# Nanobody replacements against a Bowmanella thioredoxin domain-containing protein

Target, a thioredoxin domain-containing protein from Bowmanella: MKVQFIVPLLLLLSGCMMTAEDAPSQSPERSNGQADTPAPTSRSLLLEDPAFRAEYEAYVPSRDELRKMTALRGKGVLVFYGDWCHDSKREVPRLLKLLDESQVNPAWLQLVPVDRNKQEPSGLYKQYKLRYTPTIIVLDQGIETHRMVERPKHSMASDLTGL

Starting nanobody, numbered sequentially along its chain: DVQLVESGGGLVQAGGSLGLSCAASGTNSSFNTMGWYRQAPGKQREMVATSTSAGRTNYADSAKGRFTISRDNAKNTVYLQMNSLKPEDTAVYYCNYLGIGRSQLLASYWGQGTQVTVSS

Every structure and binding effect below is computed, not measured.

## 1. F31A+R102S

In the starting binder, F31 in CDR1 rests against target Q141, while R102 in CDR3 has no lasting contact. Against the target, F31A+R102S makes for a better predicted binder and becomes the baseline.

A31 still reaches Q141, S102 stays free, and binder Y109 loses its contact with target A35. Touching Q141 apparently needs no aromatic ring, but the contacts do not explain the gain.

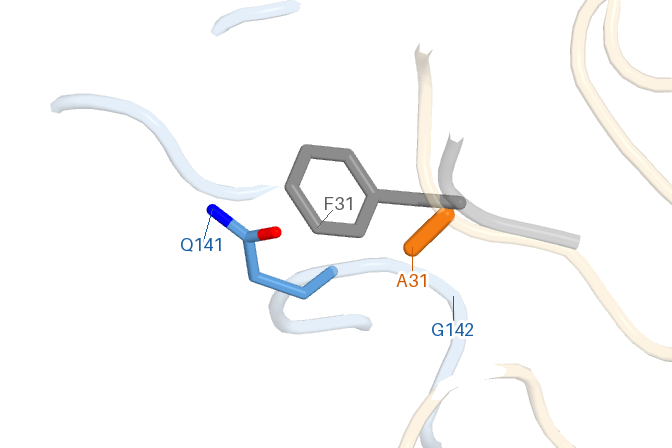
F31A beside target Q141 and G142, with the old side chain gray, the new one orange and target residues blue. Each close-up shows one of several predicted models, with close polar atoms joined by dashes; the discussion ignores those that don't recur across predictions.

## 2. A31F+Q104R

Binder A31 touches target Q141, and Q104 in CDR3 has no steady partner. Put simply, A31F+Q104R is predicted to make the binder stick less tightly, so the baseline stands.

The pose shifts, F31 meets Q141, and binder Y109 regains target A35. R104 finds no partner for its positive charge. Either the restored ring or the arginine could be responsible.

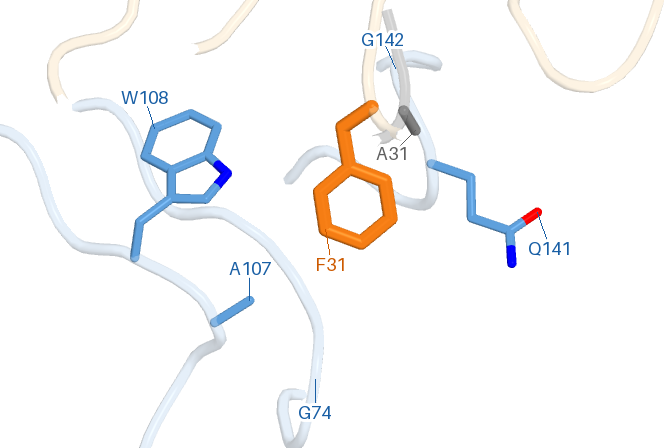
A31F near target W108, Q141 and G142, with the old binder laid onto the new pose.

## 3. A31F+T33A+N58I

Binder A31 lies against target Q141, T33 in CDR1 grazes target G142, and N58 in CDR2 makes no regular contact. The binder carrying A31F+T33A+N58I outperforms the baseline in predicted binding and takes its place.

F31 keeps Q141, A33 settles against G142, and I58 meets target I143. In the shifted pose, binder L98 gains target G142 and binder W110 gains target Q127. Binder L98 and L106 both leave target Y128, and binder A107 leaves target P38.

A small alanine plausibly lets CDR1 approach the glycine, while isoleucine gives I143 a hydrophobic partner. Since A31F also appears in mutant 2, the other two replacements are the likelier contributors, though neither is isolated.

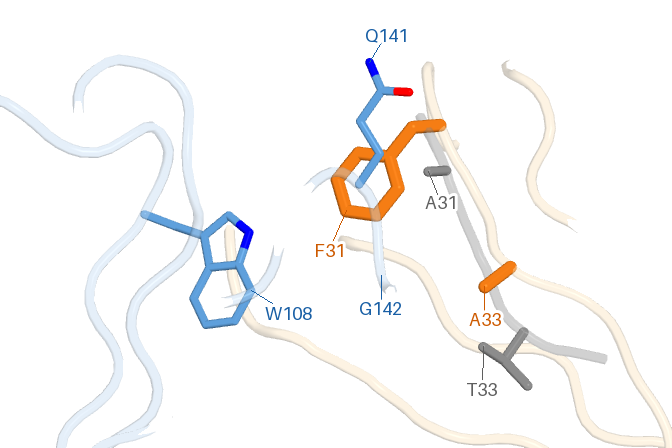
A31F and T33A beside target W108, Q141 and G142.

## 4. F31N+T50Y

Binder F31 contacts target Q141, and T50 in CDR2 only brushes target I143. For F31N+T50Y, predicted affinity stays about level, and the baseline is kept.

The binder adopts a different pose. N31 lies against target G123 and hydrogen-bonds to target Q127, while Y50 skims target P38 and P121. With the whole binder repositioned, this says little about how either side chain suits the baseline pose.

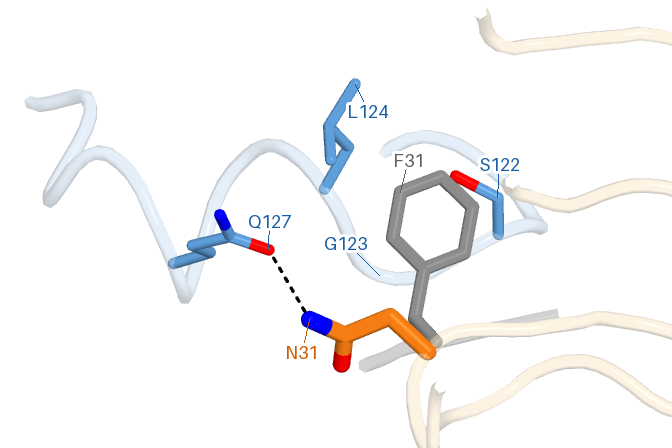
F31N near target G123, L124 and Q127, with the old binder laid onto the new pose.

## 5. Q104L+L106Y

In CDR3, Q104 grazes target W108. Binder L106 sits against that tryptophan and forms a backbone hydrogen bond to target Q110. Against the target, Q104L+L106Y makes for a much worse predicted binder and is dropped.

Y106 keeps both interactions, reaches target L78, L124 and Y128, and hydrogen-bonds to Y128. L104 has no steady contact. However, the pose shifts, separating binder L98 from target G142 and binder L105 from target Q110. The larger ring may gain its contacts at its neighbors' expense, although Q104L could also contribute.

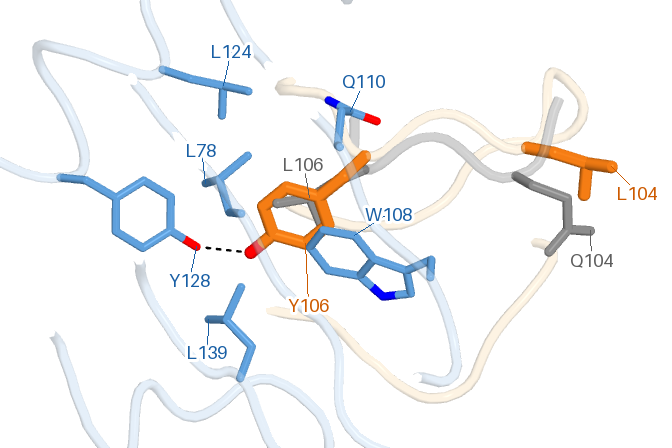
L106Y and Q104L with target L78, W108, Q110, L124 and Y128.

## 6. F31L+L105I+S108T

Binder F31 touches target Q141. In CDR3, L105 rests on target P40 and Q110, and S108 hydrogen-bonds to target Q127. Put simply, F31L+L105I+S108T is expected to make the binder stick far less tightly, and the baseline stays.

No reliable pose emerges, so the new contacts are unknown. Isoleucine and threonine both branch next to the backbone, which could crowd the loop despite their resemblance to leucine and serine.

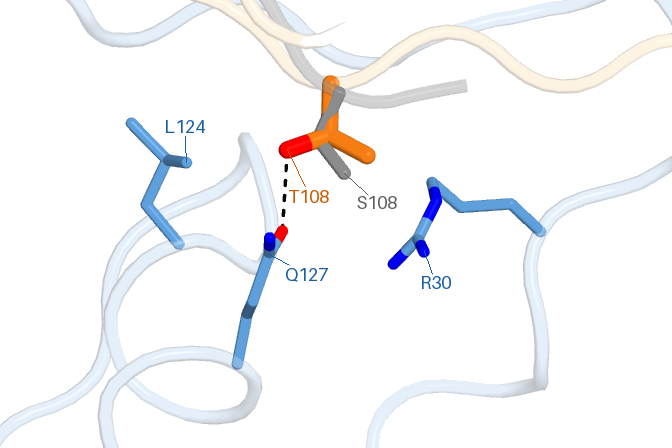
S108T near target R30, L124 and Q127.

## 7. F31R+L98D+L105Q

Binder F31 meets target Q141, L98 in CDR3 meets target G142, and L105 meets target P40 and Q110. The binder carrying F31R+L98D+L105Q falls far below the baseline in predicted binding and is set aside.

Its placement on the target is uncertain. Three hydrophobic side chains become charged or polar at once. Burying aspartate near G142 without a compensating partner would be costly, but that is only one possible cause.

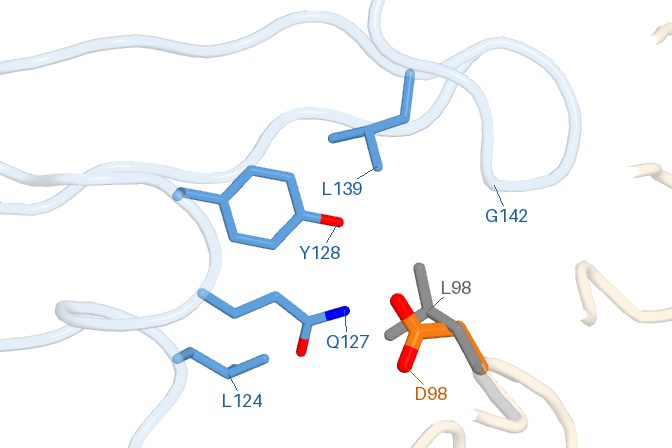
L98D near target Y128, L139 and G142, with the mutant laid onto the earlier design's pose.

## 8. F31Y+A33L

In CDR1, F31 and A33 lie against target Q141 and G142, respectively. For F31Y+A33L, predicted affinity falls steeply, leaving the baseline unchanged.

The model cannot place this binder dependably. Both side chains grow, and leucine may be too large where alanine sits close to the target backbone. An effect of the tyrosine hydroxyl cannot be excluded.

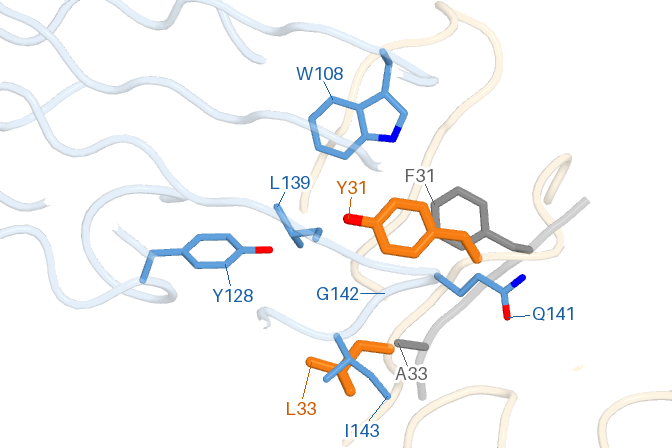
F31Y and A33L near target Q141, G142 and I143.

## 9. R56S+I100L

R56 in CDR2 lies along target I143, and I100 in CDR3 contacts target W108. Against the target, R56S+I100L makes for a worse predicted binder and is not kept.

S56 hardly reaches I143, L100 retains W108, and binder L98 loses target G142. Serine lacks the long aliphatic stem with which arginine can cover a hydrophobic residue. That may explain part of the loss, as may the altered branching at position 100.

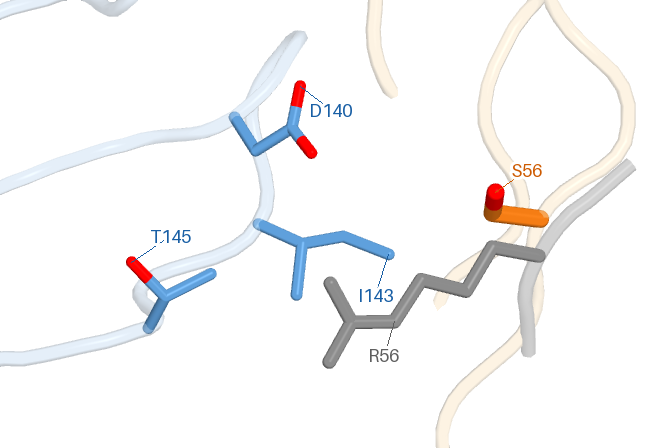
R56S beside target D140, I143 and T145.

## 10. R56N+L106V

Binder R56 covers target I143, while L106 touches target W108 and bonds through its backbone to target Q110. Put simply, R56N+L106V is predicted to make the binder stick much less tightly, so the baseline holds.

There is no trustworthy pose to inspect. Both side chains are shortened, and they may fall short of I143 and W108.

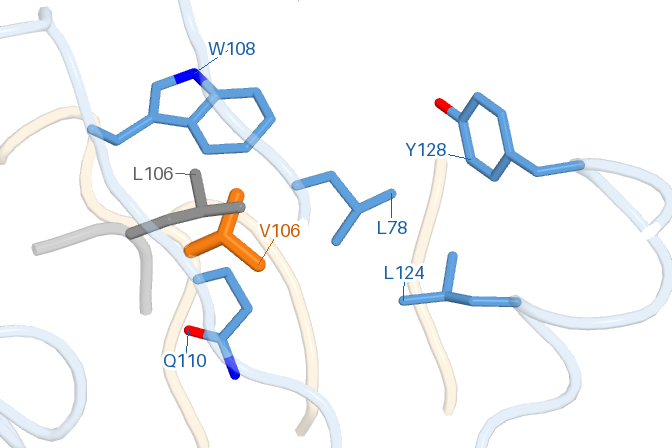
L106V near target L78, W108, Q110, L124 and Y128.

## 11. T52N+R56Y+L106Y

In CDR2, T52 and R56 both contact target I143. Binder L106 engages target W108 and Q110. The binder carrying T52N+R56Y+L106Y greatly underperforms the baseline in predicted binding and is discarded.

The pose is unresolved. L106Y again accompanies a large loss, as in mutant 5. Here, a more polar residue at 52 and a rigid ring at 56 may also disturb the fit around I143.

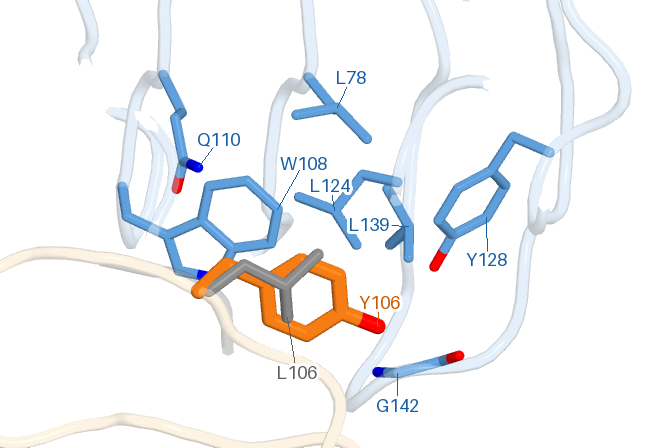
L106Y near target W108, Q110 and Y128, with the mutant laid onto the earlier design's pose.

## 12. T52L+R56K+L106I

Binder T52 and R56 again start against target I143, and L106 against target W108 with its backbone bonded to target Q110. For T52L+R56K+L106I, predicted affinity drops sharply, and the baseline remains.

No dependable binding geometry is found. Lysine preserves the charge at 56, and isoleucine the size and hydrophobicity at 106. Precise shape may therefore matter at these sites, unless the larger residue at 52 causes the loss.

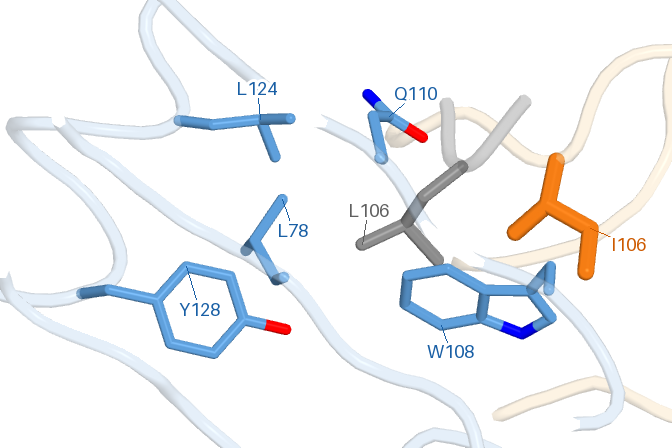
L106I near target L78, W108 and Q110, with the mutant laid onto the earlier design's pose.

## 13. R56Y+L106V

Binder R56 rests on target I143, and L106 contacts target W108 and Q110. Against the target, R56Y+L106V makes for a far worse predicted binder and is not carried forward.

The complex again lacks a credible pose. L106V now accompanies large losses with either asparagine or tyrosine at 56. This fits a preference for leucine at 106, but both mutants also remove R56.

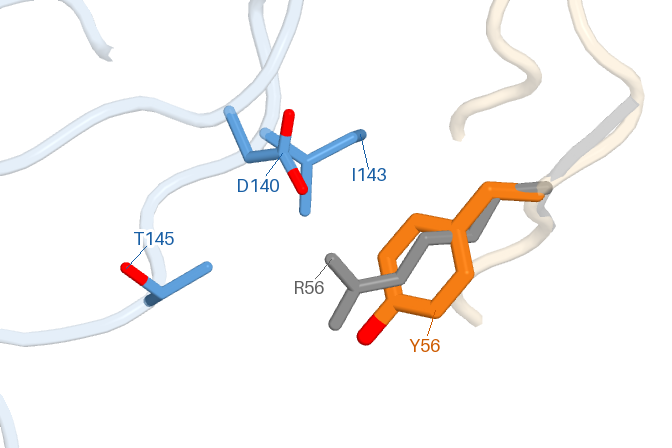
R56Y near target D140, I143 and T145, with the mutant laid onto the earlier design's pose.

## 14. A107V

Binder A107 in CDR3 makes only glancing contact with target T37. Put simply, A107V is predicted to make the binder stick more tightly, and it enters the baseline.

V107 just brushes target A35, so the contacts offer little explanation. Valine may favor an extended backbone or add some hydrophobic cover beside this target loop. Whatever the mechanism, the gain belongs to this single replacement.

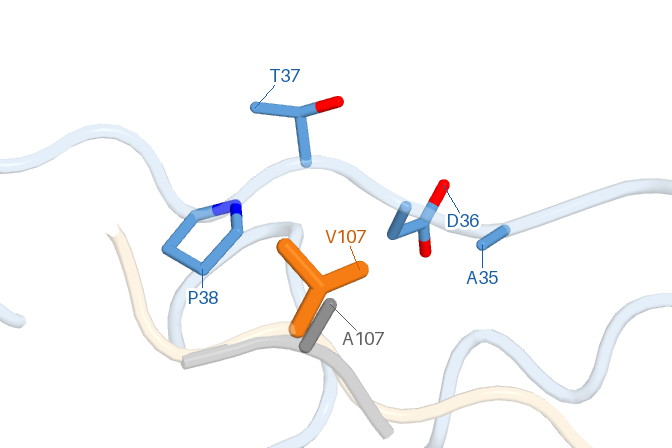
A107V beside target A35, D36, T37 and P38.

## 15. I58F+S108N+Y109F

Binder I58 touches target I143, S108 hydrogen-bonds to target Q127, and Y109 in CDR3 rests on target A35. The binder carrying I58F+S108N+Y109F trails the baseline badly in predicted binding and is dropped.

Its pose cannot be assigned with confidence. As in mutant 6, a larger residue replaces S108, possibly upsetting the bond to Q127. The extra bulk at 58 and the missing hydroxyl at 109 are also candidates.

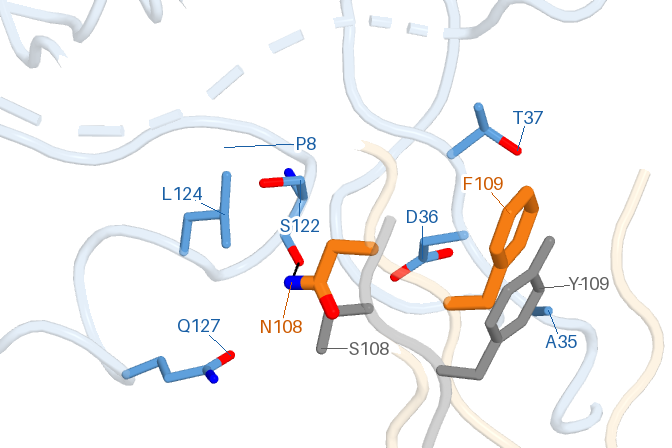
S108N and Y109F near target A35, T37, L124 and Q127.

## 16. I100M+G101N

In CDR3, I100 lies against target W108, and G101 has no persistent contact. For I100M+G101N, predicted affinity rises, and this mutant becomes the baseline.

M100 stays on W108, N101 remains free, and binder V107 now contacts target P38. Flexible, sulfur-containing methionine may fit the indole ring better than the branched isoleucine or leucine. Replacing glycine could also restrict the loop, and the two effects are not separated.

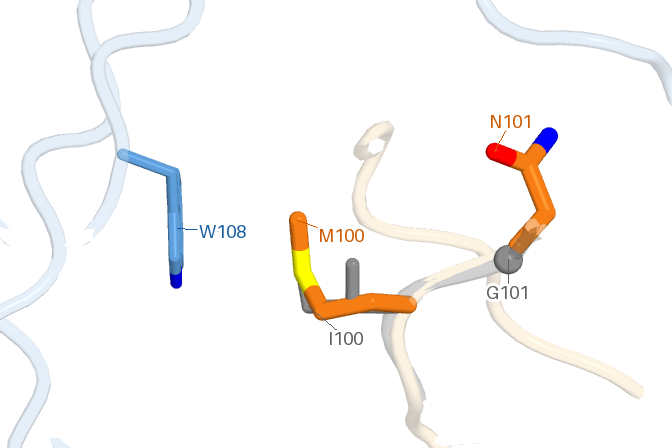
I100M and G101N with target W108.

## The final design and what the target favors

Mutant 16 is the best design overall, with a confidently modelled interface and far better predicted binding than the start. It carries T33A+N58I+I100M+G101N+R102S+A107V, with position 31 back to phenylalanine.

Final sequence: DVQLVESGGGLVQAGGSLGLSCAASGTNSSFNAMGWYRQAPGKQREMVATSTSAGRTIYADSAKGRFTISRDNAKNTVYLQMNSLKPEDTAVYYCNYLGMNSSQLLVSYWGQGTQVTVSS

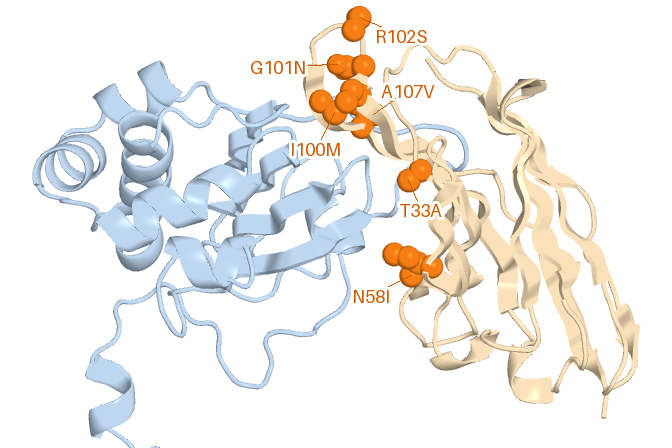
The final complex, with the target pale blue, the binder pale orange and side chains that differ from the start as orange spheres.

Around target D140 to I143, the predictions favor close, largely nonpolar contact. Binder F31 covers Q141 and G142, although alanine also reaches Q141. Small A33 and hydrophobic L98 meet G142. Binder T52, R56 and I58 surround I143, and the arginine also forms a salt bridge with D140 in the final model.

At target W108, the predictions favor methionine at binder position 100 and leucine at 106, whose backbone bonds to target Q110. Binder L105, V107 and Y109 supply hydrophobic contact with target P40, P38 and A35, respectively. Target Q127 takes hydrogen bonds from binder Y37, N96 and S108, so polar groups suit that spot. Framework W110 also rests on Q127 and makes a backbone hydrogen bond with target G33.

The predictions argue against replacing binder R56 or L106, even conservatively. They also discourage added bulk at 33 or 108, charge at 98, and changes at 52 or 105. Each of these warnings comes from combined replacements, so it applies most firmly to the combinations tried. Extra contacts at one residue do not ensure better predicted binding when neighboring contacts are lost.